Substitutions in a Minibinder Against a Flavodoxin-like Protein

The target is a flavodoxin-like domain-containing protein from Halanaerobiales.

Target sequence: MQKILIIHSEEGNIEEIARGIAEGARKNGHQVDILSTRDRGRVVSFFPYDLILVGSPTRGIFKGKIGKDLPPYLRECKRTAGKTAMAFVTPRFFATTTALKKVMAELEKLGCFVKNFASLKNRGEAVRFGEKL

Starting binder sequence: NNHKPTEEEVWNLYDSLSKAILGPGFEEDLEEGEHDISDEDILSGARVYFLQEVEEKYPAAKGSKEVDKVVEKMAKDILKKVKKKIKEWKKKQ

The two are predicted to dock like this:
């Protein structure tokens, strides 16, 4: 039993992926809260959670970019240092690895320990990933 | 798809993937700065991408030297096509 926070960019289909992860993790007995970067204006603390997942769609063909709203949202999060985290993206052509590294780098800037990462194409893959948490 | 793919099967997959890469949205990505990418970065990214897609559809392709050789040809072909599209896009600017 862990308390898990999933934060995702408001862009693209990443919300469906986040919900898939939550579905799988809840089947495995975890508590899961989901936050969208659309929900600005509240203080988000990592303190209550054992594991933080952060997700973004992959933008670009070659040079991967992440949702523009994600870095500023994460910068406002509190009590982030020392938390175990994971990064996830939806894949896109040649850009997937670079985008994933950018999400991981944002988590590292917060002082998180990035334990794992995933490229998740659809909800089914997301559910299976969540079941392993 | 638990069998090793034939070269024809791998090329058929490439046809679909290349059309998606070069299809709608390509010029928008160029406008976001993707036009200034080196040949080496295109080749490197393409090798990884195409191999991942082949192995996803044909798991038995993992470790196949024959598949690796076809993937290399795909990377060179998509490089040629991408450079042509970038050149055409630059003429419109």

All structures and changes in binding described here are predicted by computer, not measured.

What does Glu34→Gln do? This binder loop glutamate lies along the target's Gly60 to Lys63, hydrogen bonding to the backbone of Phe62 and Lys63.

Prediction: Binding strengthens, and this becomes the working design. Gln34 adds a hydrogen bond to the backbone of target Ile61, though binder Asp36 loses its bond to Lys63. A neutral amide, which both donates and accepts hydrogen bonds, probably suits this backbone better than an acid.

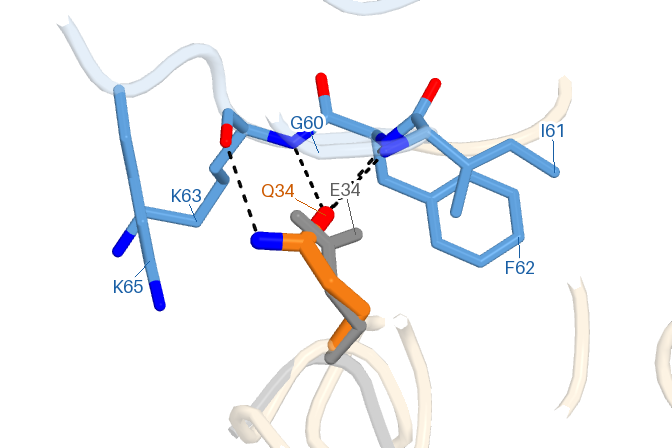
Glu34→Gln beside target Gly60 to Lys63, with the old side chain gray, the new one orange and target residues blue. Dashes in these pictures mark polar contacts in a single prediction; only those that persist from model to model count as bonds in the text.

How does Ile21→Thr fare? Ile21, in the binder's first helix, rests against target Phe93 and Phe94.

Prediction: A large loss. Thr21 only grazes target Ile61 and Phe93 and no longer reaches Phe94. The smaller, polar side chain likely leaves these rings poorly covered.

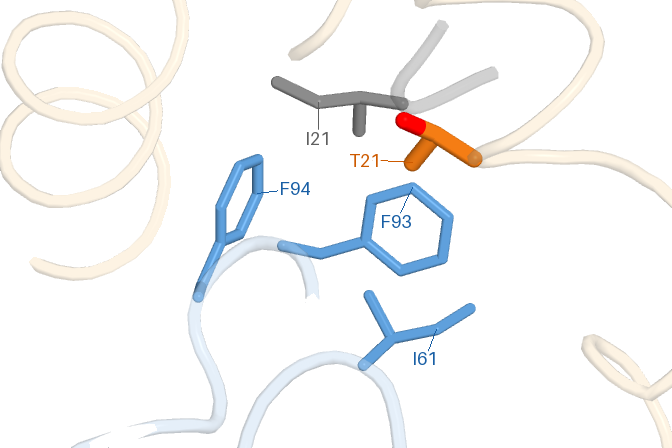
Ile21→Thr with target Ile61, Phe93 and Phe94.

What follows from Glu32→Asp? This binder loop residue forms a salt bridge with target Arg59 and a backbone hydrogen bond to Lys65.

Prediction: Binding is about the same, and the working design keeps Glu32. Asp32 retains those interactions and adds a salt bridge to Lys65, with no evident benefit here.

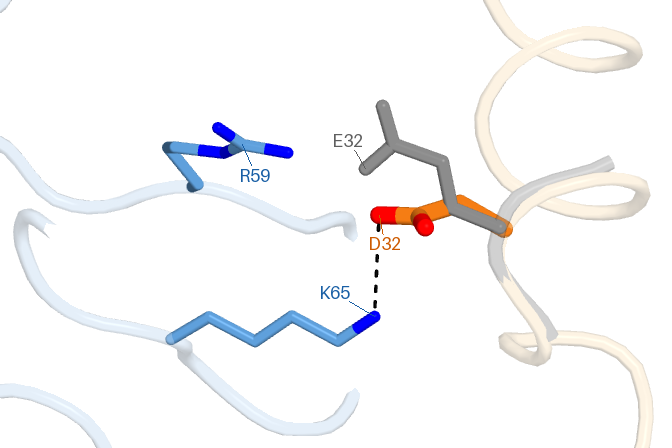
Glu32→Asp with target Arg59 and Lys65.

What about Asp29→Asn + Ile37→Val + Asp41→Thr? Asp29, in the binder's second helix, touches target Gly60 and Ile61 and pairs with Arg92. Loop residue Ile37 touches target Phe62, while Asp41, in the third helix, has no lasting contact.

Prediction: This design is expected to bind better and becomes the working design. Asn29 keeps Ile61 and hydrogen bonds to Arg92, Val37 touches Phe62 and Lys63, and Thr41 brushes both. Binder Phe26 gains contact with Phe62, and Ile42 and Phe50 with Phe94, while Ala20 loosens from Phe93. Closer nonpolar packing may explain the gain, but no single substitution can be credited.

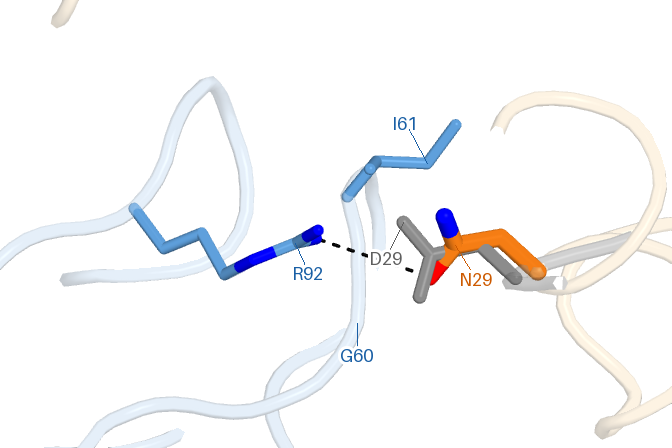
Asp29→Asn with target Gly60, Ile61 and Arg92.

How does the binder respond to Phe26→Tyr + Tyr49→Asp + Glu56→Leu? Phe26 touches target Ile61 and Phe62. In the third helix, Tyr49 lies against target Phe93 and Phe94, and Glu56 forms a salt bridge with Lys121.

Prediction: Binding is far weaker, and the binder cannot be placed reliably on the target. Putting a charge beside aromatic rings and removing a salt bridge are both plausible causes.

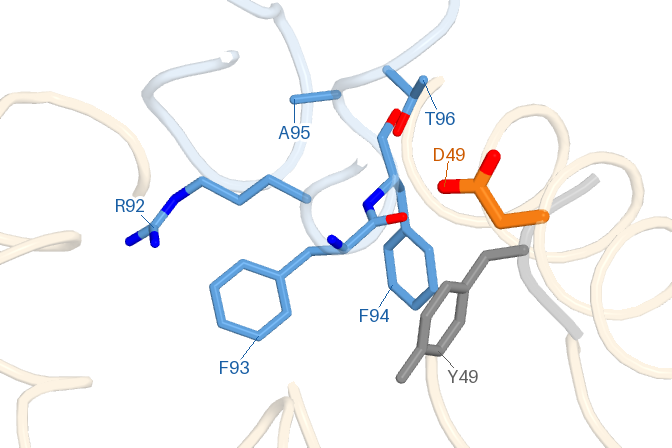
Tyr49→Asp with target Arg92 to Thr96.

What is the effect of Ala20→Leu + Gly33→Met + Gly45→Leu? The binder's Ala20 grazes target Phe93, loop residue Gly33 makes no regular contact, and Gly45, in the third helix, lightly meets target Phe94.

Prediction: The design binds much worse, with no trustworthy bound arrangement. Every substitution adds bulk, so crowding is possible, but their effects cannot be separated here.

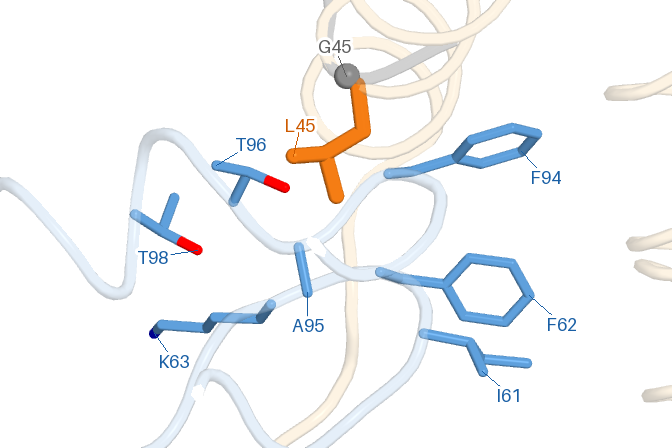
Gly45→Leu overlaid on the working design's pose, with target residues including Phe62 and Phe94.

Does Val82→Gln change anything? Val82, in the binder's fourth helix, sits against target Phe62.

Prediction: It weakens binding. Gln82 still touches Phe62, but a flexible, polar side chain is probably a poorer partner for the ring than compact, nonpolar valine.

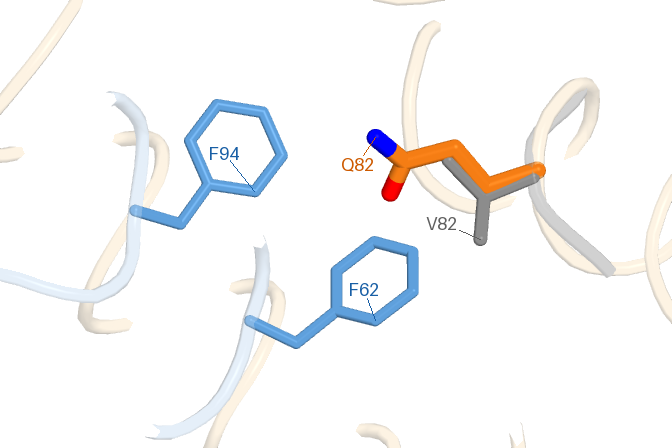
Val82→Gln with target Phe62 and Phe94.

What happens with Gly45→Arg? The binder's glycine has only glancing contact with target Phe94.

Prediction: Binding falls steeply. Arg45 presses against Phe94 and hydrogen bonds to the backbone of Phe62 and Phe94. Although some contacts appear elsewhere, binder Ile42 and Phe50 lose Phe94, and Val37 loses Lys63. The arginine seems to take space that the ring needs to settle against the binder.

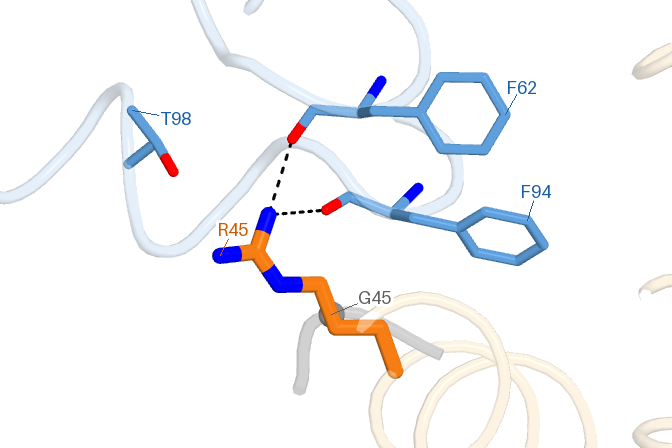
Gly45→Arg with target Phe62, Phe94 and Thr98.

How does His3→Lys + Gln34→Glu + Gly45→Ala compare? Binder His3 has no persistent target contact, Gln34 bonds to the backbone of target Ile61 to Lys63, and Gly45 skims Phe94.

Prediction: A large loss results. Lys3 stays off the interface, and Glu34 keeps the backbone bonds. Ala45 contacts Phe94, while binder Ile42 again loses it. Undoing the earlier gain at position 34 and filling the space at 45 may both contribute.

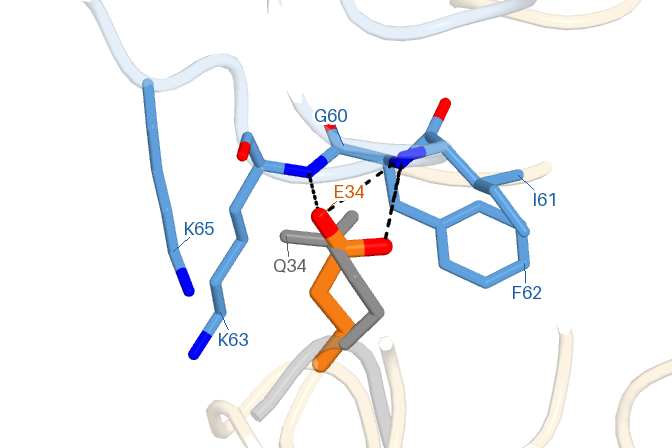
Gln34→Glu with target Gly60 to Lys63 and Lys65.

What does Thr41→Val bring? The binder's threonine just brushes target Phe62 and Lys63.

Prediction: No real change, so Thr41 stays. Val41 lies more firmly against Lys63, while binder Glu32 loses its salt bridge to Arg59. The position appears to accept either of these similarly shaped residues.

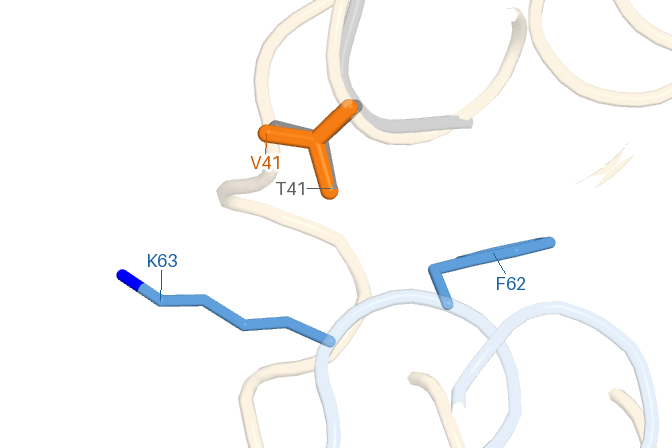
Thr41→Val with target Phe62 and Lys63.

How does Gln34→Asp turn out? The binder's glutamine touches target Gly60 to Phe62 and hydrogen bonds along the backbone from Ile61 to Lys63.

Prediction: The design binds far worse. Asp34 keeps the same partners, and binder Glu31 replaces Glu32 in pairing with target Arg59, so the contacts do not explain the loss. As with glutamate, a negative charge may be costly this close to the backbone, and aspartate is also shorter.

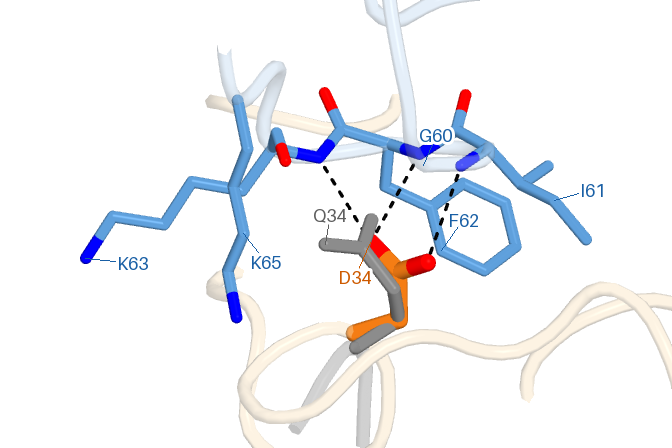
Gln34→Asp with target Gly60 to Lys63 and Lys65.

What does Phe26→Tyr do alone? The binder's ring leans on target Ile61 and Phe62.

Prediction: Binding holds about level, and Phe26 is retained. Tyr26 makes no consistent target contact, suggesting that this packing is dispensable. The earlier loss involving Tyr26 therefore more likely arose from Tyr49→Asp, Glu56→Leu or both.

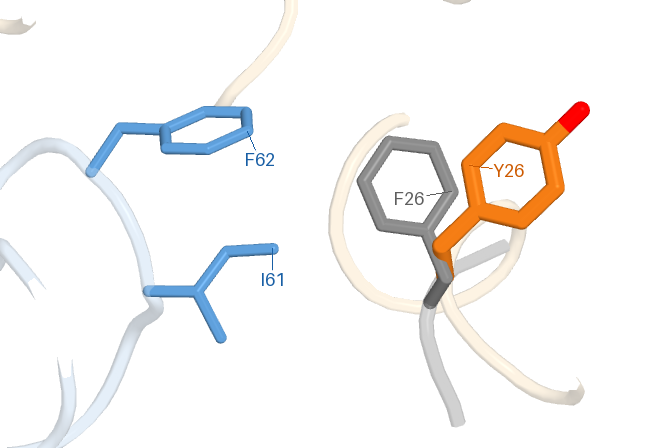
Phe26→Tyr with target Ile61 and Phe62.

What comes of Gln34→Glu + Tyr49→Asn + Glu56→Asp? Binder Gln34 holds the target's backbone at Ile61 to Lys63, Tyr49 covers Phe93 and Phe94, and Glu56 pairs with Lys121.

Prediction: Binding weakens sharply. Glu34 keeps the backbone bonds and Asp56 the salt bridge. Asn49 touches both rings and bonds to the backbone of Phe93, but binder Ile42 loses Phe94. Reduced aromatic surface at 49 and the returning charge at 34 are likely contributors, though neither is isolated.

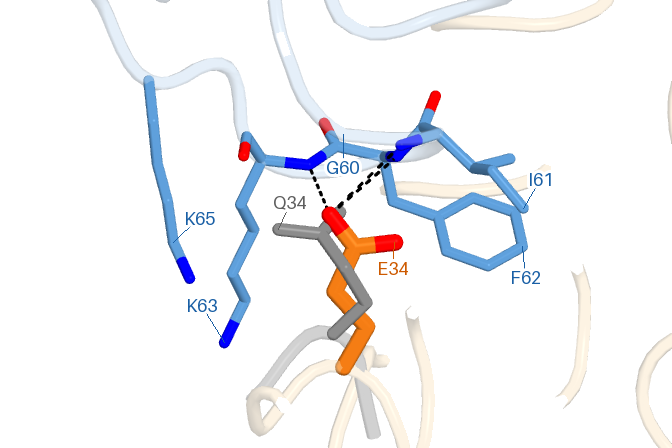
Gln34→Glu, from the design with Asn49 and Asp56, beside target Gly60 to Lys63 and Lys65.

What about Gly45→Ala by itself? The binder's Gly45 is at the edge of contact with target Phe94.

Prediction: The loss is large. Ala45 meets Phe94, but binder Ile42 loses that ring and Gln34 loses its packing against Phe62. Even a methyl group seems too much here, which fits the losses in the designs carrying leucine or arginine.

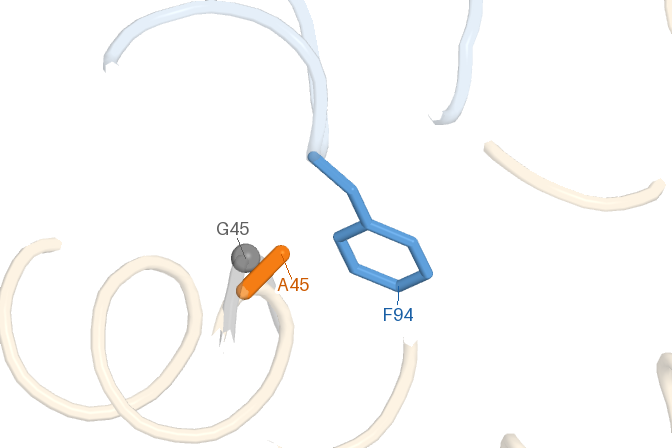
Gly45→Ala with target Phe94.

How does Glu32→Asp fare alongside Asn29, Val37 and Thr41? Binder Glu32 still pairs with target Arg59 and makes a backbone hydrogen bond to Lys65.

Prediction: This time it is a gain, and Asp32 joins the working design. It keeps those interactions, adds a salt bridge to Lys65 and also nestles against that lysine. Binder Phe26 loses contact with Ile61, and Gln34 its packing against Phe62. Since the same substitution was neutral earlier, its value may depend on how neighboring residues position the loop.

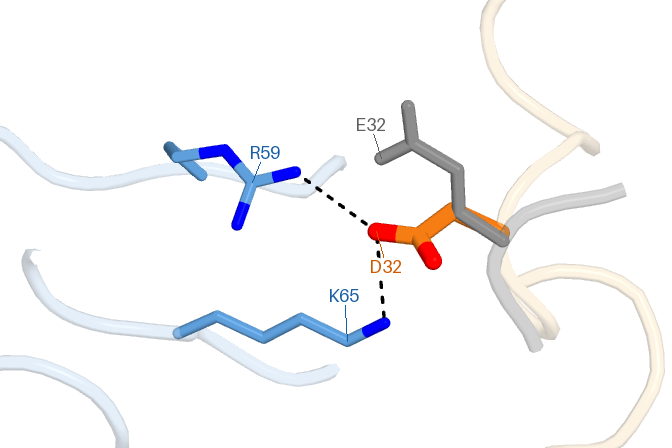
Glu32→Asp, in the design with Asn29, Val37 and Thr41, beside target Arg59 and Lys65.

What is the effect of Lys4→Pro? This lysine, in the binder's N-terminal loop, has no stable contact with the target.

Prediction: Binding is essentially unchanged, and Lys4 remains. Pro4 also stays clear of the target, which probably explains why.

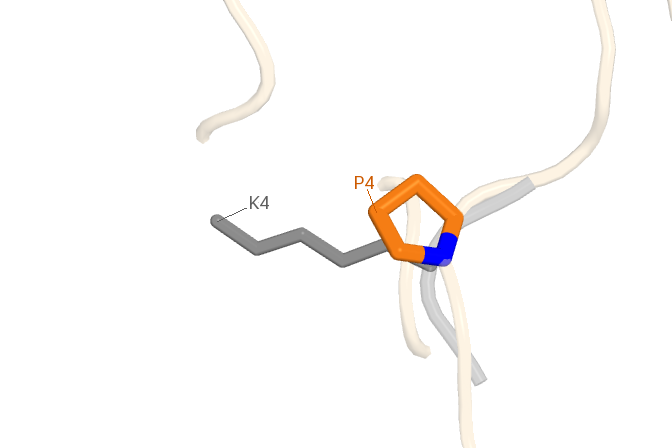
Lys4→Pro, with no target residue near enough to be drawn.

The best design overall carries Asp29→Asn + Glu32→Asp + Glu34→Gln + Ile37→Val + Asp41→Thr. It is predicted to bind far better than the starting design, with a confidently modelled interface.

Final binder sequence: NNHKPTEEEVWNLYDSLSKAILGPGFEENLEDGQHDVSDETILSGARVYFLQEVEEKYPAAKGSKEVDKVVEKMAKDILKKVKKKIKEWKKKQ

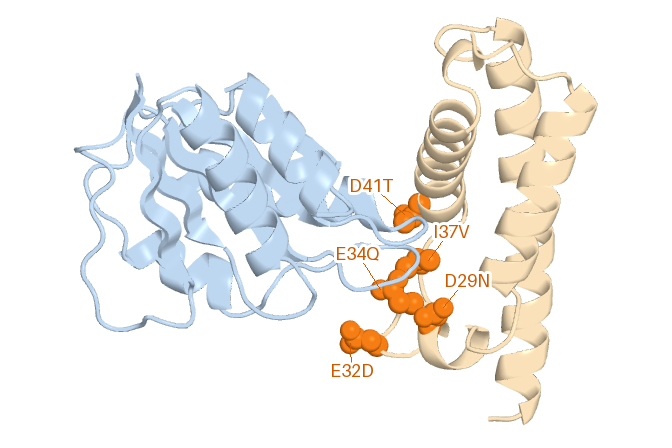
The final complex, with the target pale blue, the binder pale orange and side chains that differ from the start shown as orange spheres.

The predictions favor a binder that surrounds the target's loop phenylalanines with nonpolar side chains. Binder Ile21 and Tyr49 cover Phe93 and Phe94, with Ile42, Ala46, Phe50 and Ile78 also meeting Phe94, while Val37, Ile42 and Val82 cradle Phe62. Position 45 is best left as glycine, apparently to make room for Phe94.

Among the binder's polar contacts, they favor neutral glutamine at 34 against the target backbone from Ile61 to Lys63, and an acid at 32, preferably aspartate in the final context, between target Arg59 and Lys65. Asn29 bonds to target Arg92 and Glu56 pairs with Lys121, though neither is tested alone. Binder positions 4, 26 and 41 tolerate the substitutions tried.

The changes to avoid, by these predictions, are added bulk at 45, an acid at 34, polar replacements at 21 or 82 and, less certainly, a small polar residue at 49.